Target, putative peptidase M22 glycoprotease from Spirochaetota: MIVLSIDTSCPTLKIGVCRERLLASSILEPPVTHAETIVPAMERVLQSAGIGKKEIELLAVAGGPGSFTGLRIGIATAKGISLGLGVPMVLVPTLDVYGMVWRDLHGIVVPVLDARKHRIYCALYHRGEKIGRWMDIELTDIIAKLQAEEEVHFVGPDADFAETTCLERPGWTIHSPEPEKEIEALAMLGAGIYKEKGPAEDSAGPMYLREPEIGEPLAR

Starting minibinder: SDEELDKLFENDPEFKKRVLLITSQVRSFLLDGGVLSEEVKNLDDEEAWRKLVREVIKKFYYPGFRR

Modelled complex:
């Protein structure tokens, strides 16, 4: 199955094309304007892999949590392409991507995304399986929750928020980003979701973890 | 509603700019070597683009999301 994967959930733009494995990717670091770059990056990725637009069988898109504006751009672009080409699309929980990439580590894997206002989006994974729910929480509260754990791995774009704690705690580690593995994992998780549940519903949109204020995005 | 979306499209210059940019780039992507799906294949070019624009607008505002 040829899968085009699109992650606009964080400031780094990640695009990949996979056929069981990553064939090509485009990783664009900040400063980048997702709205201006996402389609050109997709074209470059397809050209680099030698994959025609008609050969795409699935769009796998990061569905959140993450950047509200970024997620909307990626999902809207993917929906336009899905409708134009007649290709199904799926939304993949953003944090599950990091849980998959780091699934072989012992202990607890904690993907960390900046949720602004001194909070993070995170979840707990063990051997690739999510423990509990996705969270919008203060870093200090998740550190306290994990205080008894001997081995903890902070991953994801904002894992460095935990740097001070990890310096003082044996067995607690920060891991550097692996964007090619991340965009490959997004494609693989997307293919699995599609095989189990079929395409995303037309009404599907970004995952929200907080409630919006008047005139602001839905969150919490 | 479609009416609320039309008003927001016309009354928010930054929203309109983003939607038109995304729609224009998707159109360019599809026309350069792609075959349109059955949902848009039988529409004339203007009807096809209006459908794509409306789907882009829906994704910016679902579910009840505002900016």
């Amino acid at each position: 199955m040829i899968v085009l994967s699109i992650d606009t959930s964080c400031p780094t733009l990640k695009i990949g094309v996979c056929r069981e494995r990553l064939l090509a990717s485009s990783i664009l670091e900040p400063p980048v304007t997702h709205a201006e770059t996402i389609v050109p990056a997709m074209e470059r990725v397809l050209q680099s892999a030698g994959i025609g637009k008609k050969e795409i069988e699935l769009l796998a898109v990061a569905g959140g949590p993450g950047s509200f504006t970024g997620l909307r751009i990626g999902i809207a672009t993917a929906k336009g392409i899905s409708l134009g080409l007649g290709v199904p699309m799926v939304l993949v929980p953003t944090l599950d991507v990091y849980g998959m990439v780091w699934r072989d580590l012992h202990g607890i894997v904690v993907p960390v995304l900046d949720a602004r206002k001194h909070r993070i989006y995170c979840a707990l994974y063990h051997r690739g399986e999510k423990i509990g729910r996705w969270m919008d929480i203060e870093l200090t509260d998740i550190i306290a929750k994990l205080q008894a754990e001997e081995e903890v791995h902070f991953v994801g774009p904002d894992a460095d928020f935990a740097e001070t704690t990890c310096l003082e705690r044996p067995g607690w580690t920060i891991h550097s980003p692996e964007p090619e593995k991340e965009i490959e994992a997004l494609a693989m998780l997307g293919a699995g979701i599609y095989k189990e549940k079929g395409p995303a519903e037309d009404s599907a949109g970004p995952m929200y973890l907080r409630e919006p204020e008047i005139g602001e995005p839905l969150a919490r | 509603s479609d009416e609320e979306l039309d008003k927001l499209f016309e009354n928010d210059p930054e929203f309109k700019k983003r939607v038109l940019l995304i729609t224009s780039q998707v159109r360019s992507f599809l026309l350069d070597g792609g075959v349109l799906s059955e949902e848009v294949k039988n529409l004339d070019d203007e009807e096809a683009w209006r459908k794509l624009v409306r789907e882009v607008i829906k994704k910016f505002y679902y579910p009840g999301f505002r900016r």

All structures and binding effects here are computed predictions, and experiments might show something different.

## Round 1: F29S and F60G

Together, F29S and F60G are predicted to weaken binding. In the starting binder, F29 on helix 2 nestles among target V39, M42, E43, L46, K53 and I81, while F60 on helix 3 rests against target R72 and A76. The variant cannot be placed reliably. Removing both rings probably costs too much buried surface, though their shares cannot be separated. The starting design remains the running best.

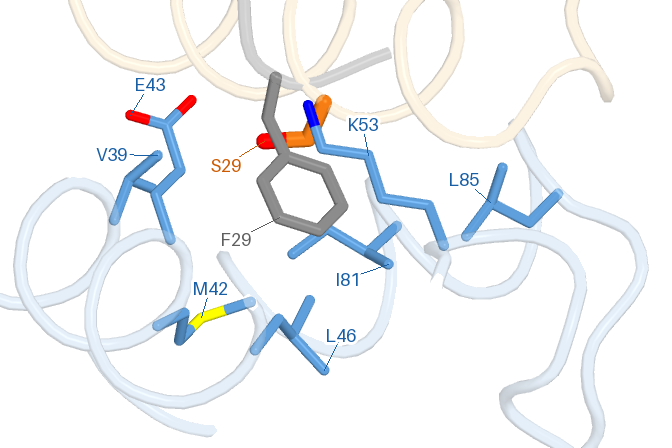
F29S overlaid on the earlier pose near target V39, M42, L46 and I81, with the old side chain gray, the new one orange and target residues blue. The close-ups each come from a single predicted structure, whose polar contacts are dashed; some don't hold up in repeat predictions, and the text doesn't count them.

## Round 2: G33Y and S37L

With G33Y and S37L, predicted affinity decreases. Binder G33, on helix 2, has no consistent target partner, but loop residue S37 hydrogen-bonds to the backbone of target L83 and G84. Leucine has no hydroxyl to offer, and tyrosine may crowd the site, but the variant's placement is too uncertain to test either idea. Neither mutation is kept.

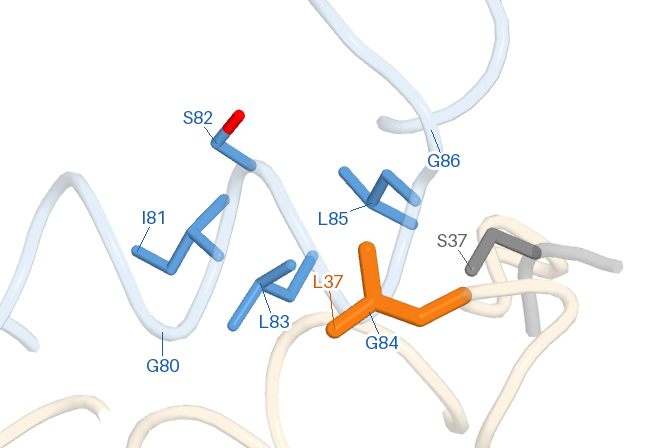
S37L overlaid on the earlier pose beside target L83, G84 and L85.

## Round 3: R50E

R50E is predicted to stabilize the complex and enters the running best. Neither residue at this helix 3 position makes a lasting target contact. Elsewhere, binder D32 loses its salt bridge to target K53, and binder P63 leaves target Y208. The contacts do not explain the gain, which may be an indirect effect of reversing the charge.

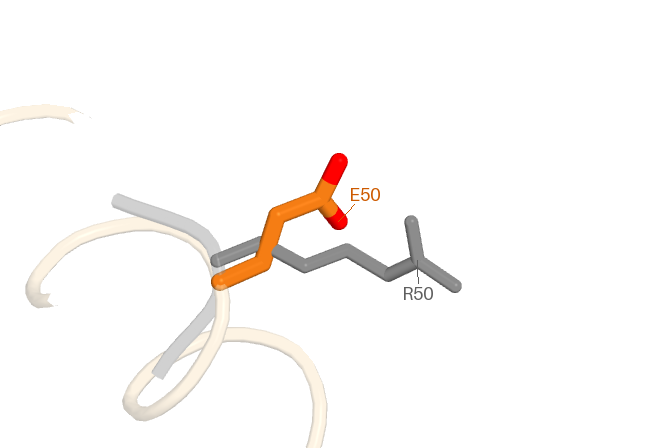
R50E, with no target residue close enough to draw.

## Round 4: L30V and K59A

The modelled interface improves with L30V and K59A, and both are carried forward. On helix 2, valine preserves leucine's packing against target G84 and L85. On helix 3, binder K59 lies along target I75, A76 and K79 and hydrogen-bonds to the backbone of D202 and A204, whereas alanine touches only A76.

Meanwhile, binder F29 reaches target L85, and the salt bridge from binder D32 to target K53 returns. Smaller side chains may let the helices settle, and removing a lysine beside target K79 may relieve repulsion, but neither mutation is tested alone.

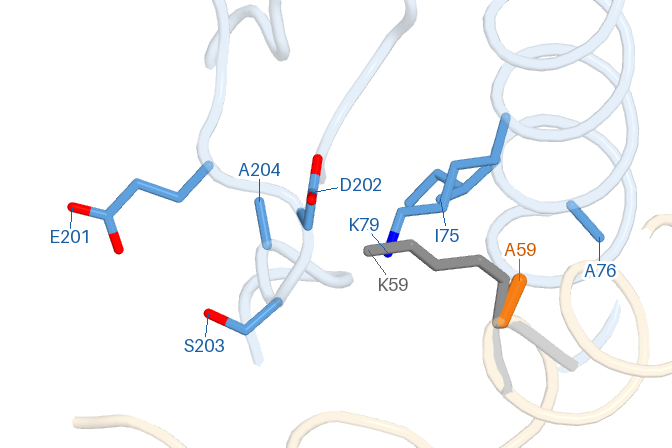
K59A beside target A76, K79, D202 and A204.

## Round 5: G33E

G33E is predicted to bind worse and is dropped. The binder's glycine only grazes target K53 and K54. Glutamate might seem a natural partner for these lysines, yet it forms no steady contact, and binder F29 loses its packing against target L85. A nearby opposite charge does not guarantee a salt bridge.

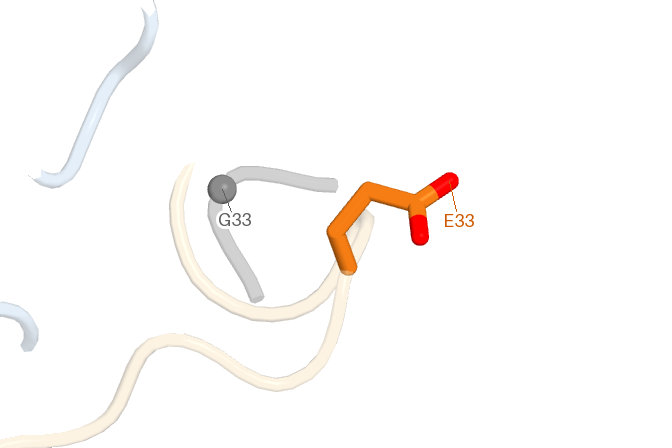
G33E, with the old binder overlaid on the new pose and no target residue close enough to draw.

## Round 6: F29L

F29L is predicted to destabilize the complex severely, so phenylalanine stays. The binder's ring spans target V39, M42, E43, L46, K53, I81 and L85, and with leucine the model finds no dependable binding position. This single mutation suggests that being hydrophobic is not enough here: the pocket seems to need the ring's size and shape.

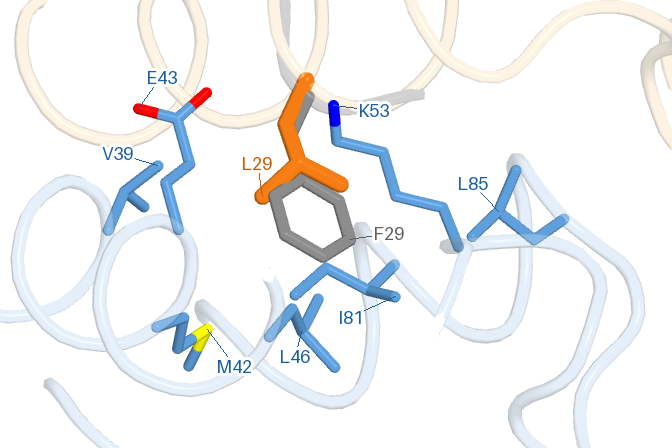
F29L among target V39, M42, L46, I81 and L85.

## Round 7: R27M

R27M leaves predicted affinity essentially unchanged and is not adopted. This helix 2 position has no regular target contact with either side chain. Binder D32 gains a backbone hydrogen bond to target K53, while binder F29 and V40 lose packing against target L85 and L83, respectively. With no partner to meet, the methionine apparently has little to add.

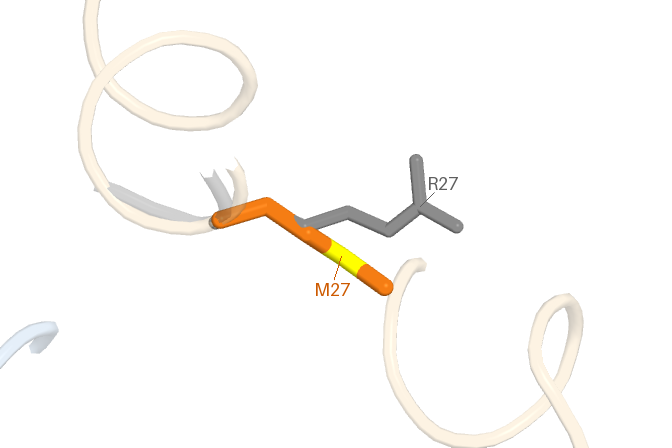
R27M, with no target residue near enough to show.

## Round 8: L21K and S37A

The pairing of L21K with S37A is predicted to weaken binding. On helix 2, binder L21 covers target A35 and E36, while lysine touches only E36 and makes no salt bridge. In the loop, alanine retains the backbone hydrogen bond to target G84 but loses serine's bond to the L83 backbone. Binder E55 also parts from target K79. Either mutation could be responsible, and both are discarded.

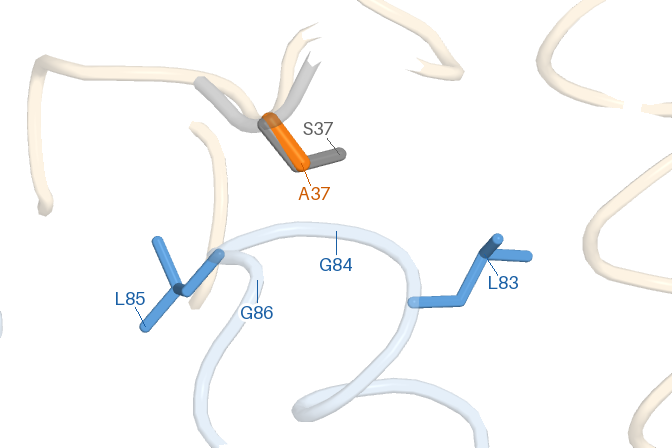
S37A next to target L83, G84 and L85.

## Round 9: E55Q

Predicted affinity increases with E55Q, which joins the running best. Both side chains lie against target K79 and L83 from helix 3. Elsewhere, binder I22 gains contact with target T77 and binder D32 regains its backbone bond to target K53, although binder F29 loses target L85. Since target D202 is near position 55, removing a negative charge may ease repulsion.

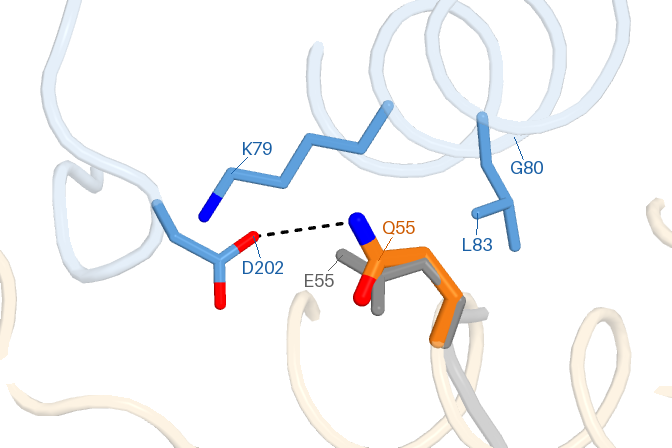
E55Q near target K79, L83 and D202.

## Round 10: Q55W and R66Y

The modelled interface deteriorates under Q55W and R66Y. Tryptophan keeps glutamine's packing on target K79 and L83, reaches D202 and hydrogen-bonds to the K79 backbone. In the binder's tail, R66 brushes target Y208 and E211, whereas tyrosine settles against M207. The added contacts do not account for the loss, though large rings may be costly among charged neighbours. The running best is unchanged.

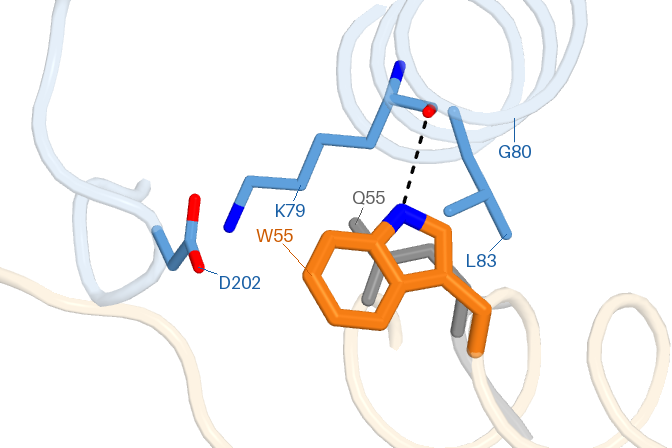
Q55W beside target K79, L83 and D202.

## Round 11: F60W and F65Y

A variant carrying F60W and F65Y is predicted to bind worse. At binder position 60, tryptophan keeps the backbone bond to target R72 and the packing on R72 and I73, but loses A76. In the tail, tyrosine retains phenylalanine's backbone bond to target Y208 while giving up the bond to P206 and the packing on M207. Both larger rings may fit less well, despite some contacts gained elsewhere, and neither is retained.

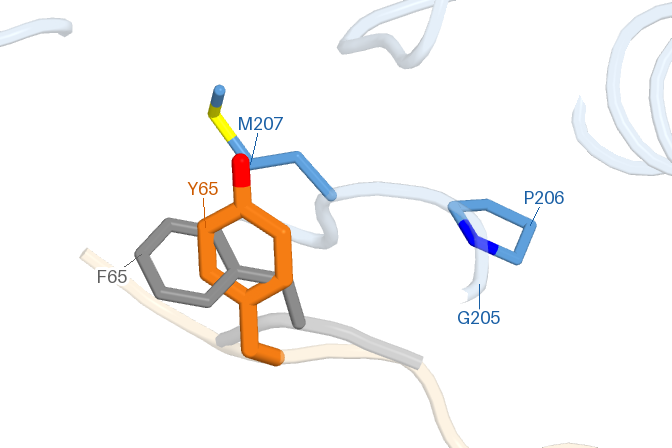
F65Y beside target G205, P206 and M207.

## Round 12: I22F and F65L

Predicted affinity decreases sharply with I22F and F65L, and both are dropped. Binder I22, on helix 2, fits against target I73 and T77, while binder F65 contacts the target's P206 to Y208 loop. No trustworthy arrangement emerges for the variant. A ring may be too bulky at position 22, but the tail mutation could also contribute.

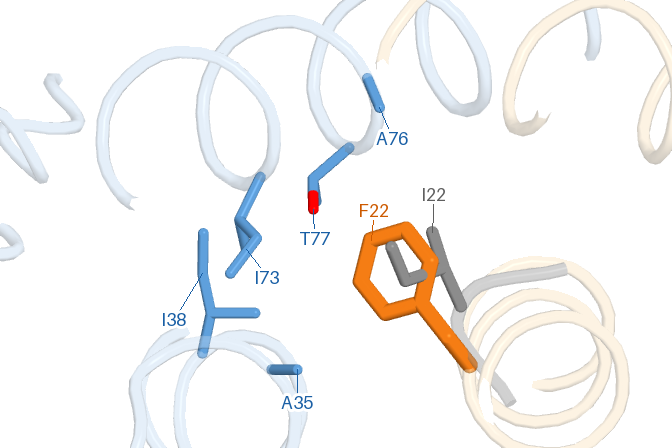
I22F near target A35, I73 and T77.

## Round 13: G33A

G33A makes no appreciable difference to predicted binding and is not taken up. The new methyl group packs against target K53 and L85, where glycine only skims K53 and K54. However, binder Q25 loses its hydrogen bond to the target E36 backbone, and binder F29 and D32 lose their backbone bonds to target K53. These gains and losses may cancel.

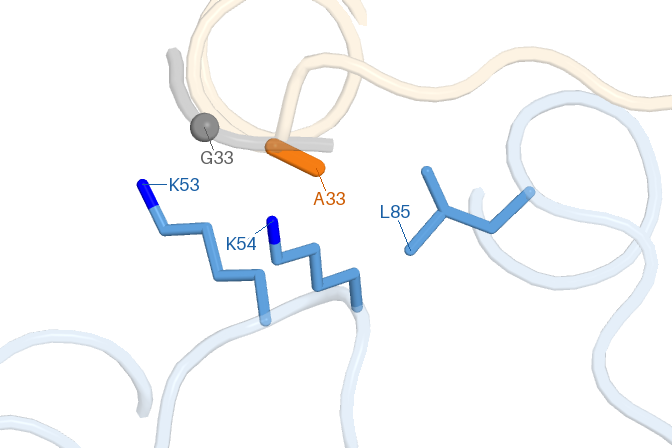
G33A beside target K53, K54 and L85.

## Round 14: Q55K and F60L

Q55K and F60L together are predicted to strengthen binding, giving a new running best. The binder's lysine still lies along target K79 and L83 and adds a salt bridge to D202. Leucine preserves phenylalanine's packing on target R72, I73 and A76, as well as the backbone bond to R72. The salt bridge is a plausible contributor, consistent with the earlier benefit of removing glutamate, but this round cannot isolate it.

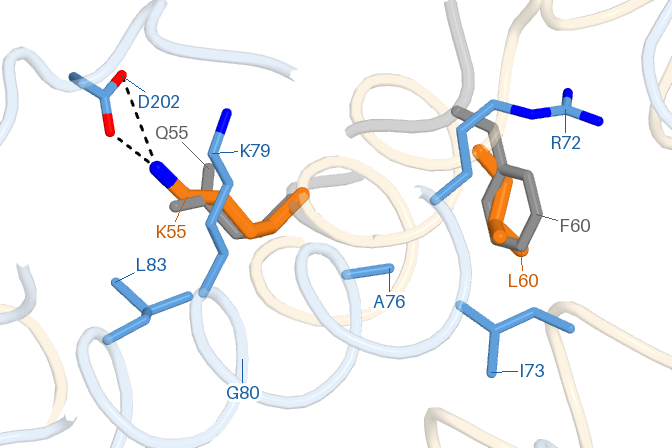
F60L and Q55K with target R72, I73, A76, K79, L83 and D202.

## Round 15: I22Y and V30M

I22Y with V30M is predicted to destabilize the complex greatly. In the running best, I22 lightly touches target A35, I73 and T77, and V30 sits against target G84 and L85. The variant has no well-defined placement, so it is set aside. Both mutations enlarge the contact face of helix 2 and may hold it off the target. Each aromatic tried at position 22 accompanies a large loss, though always alongside another mutation.

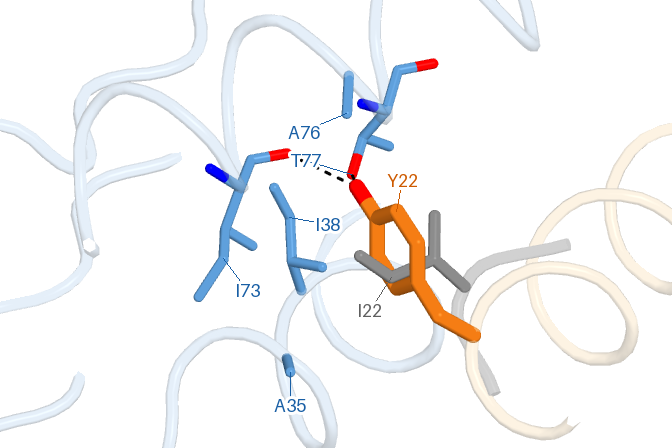
I22Y near target A35, I73 and T77.

## Round 16: G33A and I57K

With G33A and I57K, the design is predicted to bind better, and both enter the running best. Alanine again packs on target K53 and L85, while position 57 on helix 3 has no stable target contact before or after. Binder F29 gains target I56 and binder D32 packs against target K53, though both lose backbone bonds to K53.

Because G33A alone is neutral in round 13, I57K may help indirectly. However, positions 55 and 60 have also changed since then, so the credit is uncertain.

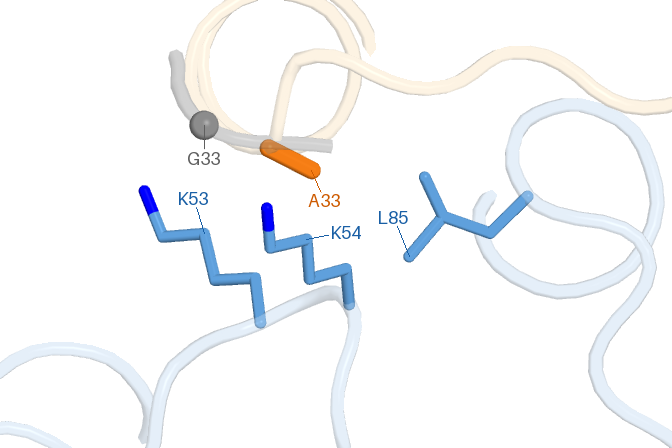
G33A with target K53, K54 and L85.

## Round 17: F29L and A59K

The modelled interface deteriorates markedly with F29L and A59K, and neither is kept. The binder shifts, and its leucine holds only target V39, K53 and I81, losing M42, E43, L46, I56 and L85. Binder A33 also loses target L85. Lysine at position 59 regains target K79 and the backbone bonds to D202 and A204 without rescuing the design. Given round 6, the missing ring is the likelier cause.

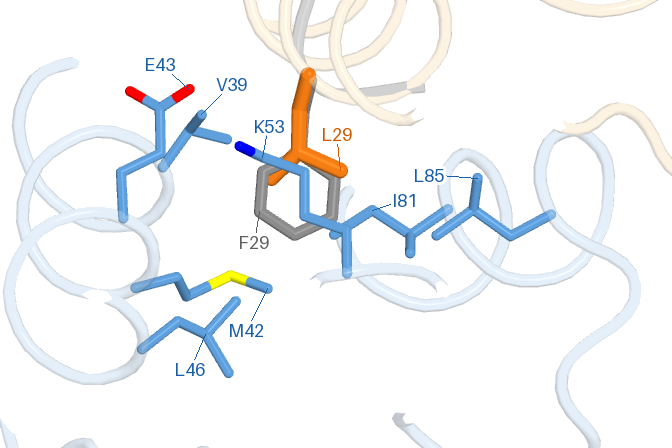
F29L in the pocket lined by target V39, M42, L46, I81 and L85.

## Round 18: Q25D and Y62F

Predicted affinity holds about level with Q25D and Y62F, so the running best stands. On helix 2, the shorter aspartate keeps contact with target V39 but loses glutamine's hydrogen bond to the E36 backbone. In the tail, phenylalanine packs against target F68 and R72, where tyrosine only grazes R72. The backbone bond to target R72 passes from binder L60 to Y61. The extra packing may offset the loss at position 25.

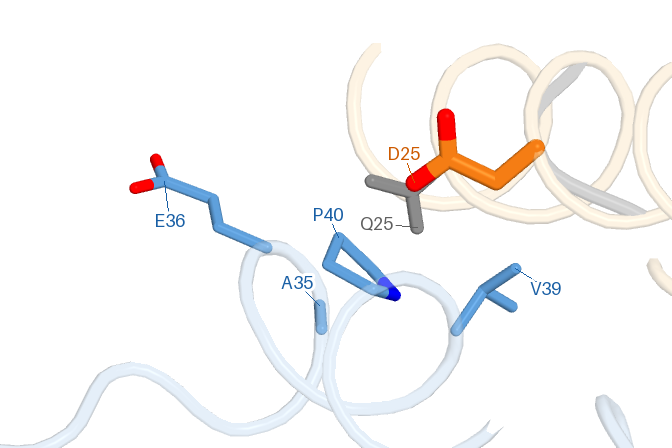
Q25D beside target A35, E36, V39 and P40.

## The resulting design

The best design overall comes from round 16 and carries L30V, G33A, R50E, E55K, I57K, K59A and F60L. It is predicted to bind far better than the starting design, and its interface is modelled with confidence.

Final sequence: SDEELDKLFENDPEFKKRVLLITSQVRSFVLDAGVLSEEVKNLDDEEAWEKLVRKVKKALYYPGFRR

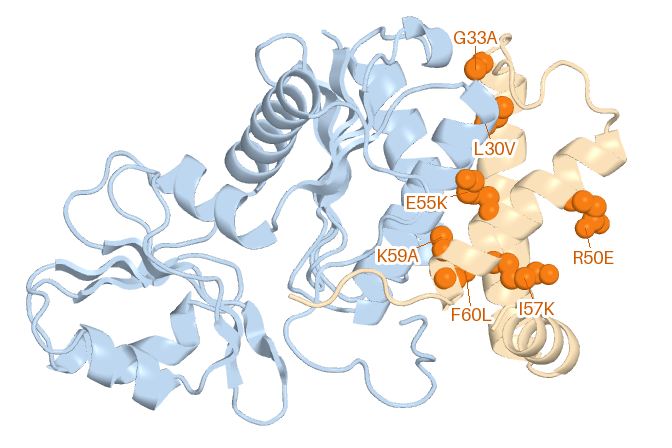
The whole final complex, with the target pale blue, the binder pale orange and side chains that differ from the start as orange spheres.

## What this target wants

Above all, the predictions favor phenylalanine at binder position 29, filling the pocket around target V39, M42, L46, I56, I81 and L85. Every variant that replaces it is predicted to bind worse.

Around this anchor, they favor compact nonpolar residues on helix 2: L21 against target A35 and E36, I22 against T77, V26 against G80 and I81, and V30 and A33 against L85. The best design also keeps binder Q25 and S37 bonded to the target backbone, and binder D32 paired with target K53.

On helix 3, the predictions favor glutamine over glutamate at position 55. Lysine also suits this spot, where it can reach target D202, although that bridge is not seen in every model. Binder A59 and L60 suffice to cover target A76 and, through L60, R72 and I73. Binder E50 and K57 accompany predicted gains without a steady target contact.

The predictions argue against shrinking F29 or placing glutamate at binder position 33. More tentatively, since the evidence comes from paired mutations, they disfavor aromatics at 22 and 33, tryptophan at 55 or 60, and losing the serine at 37.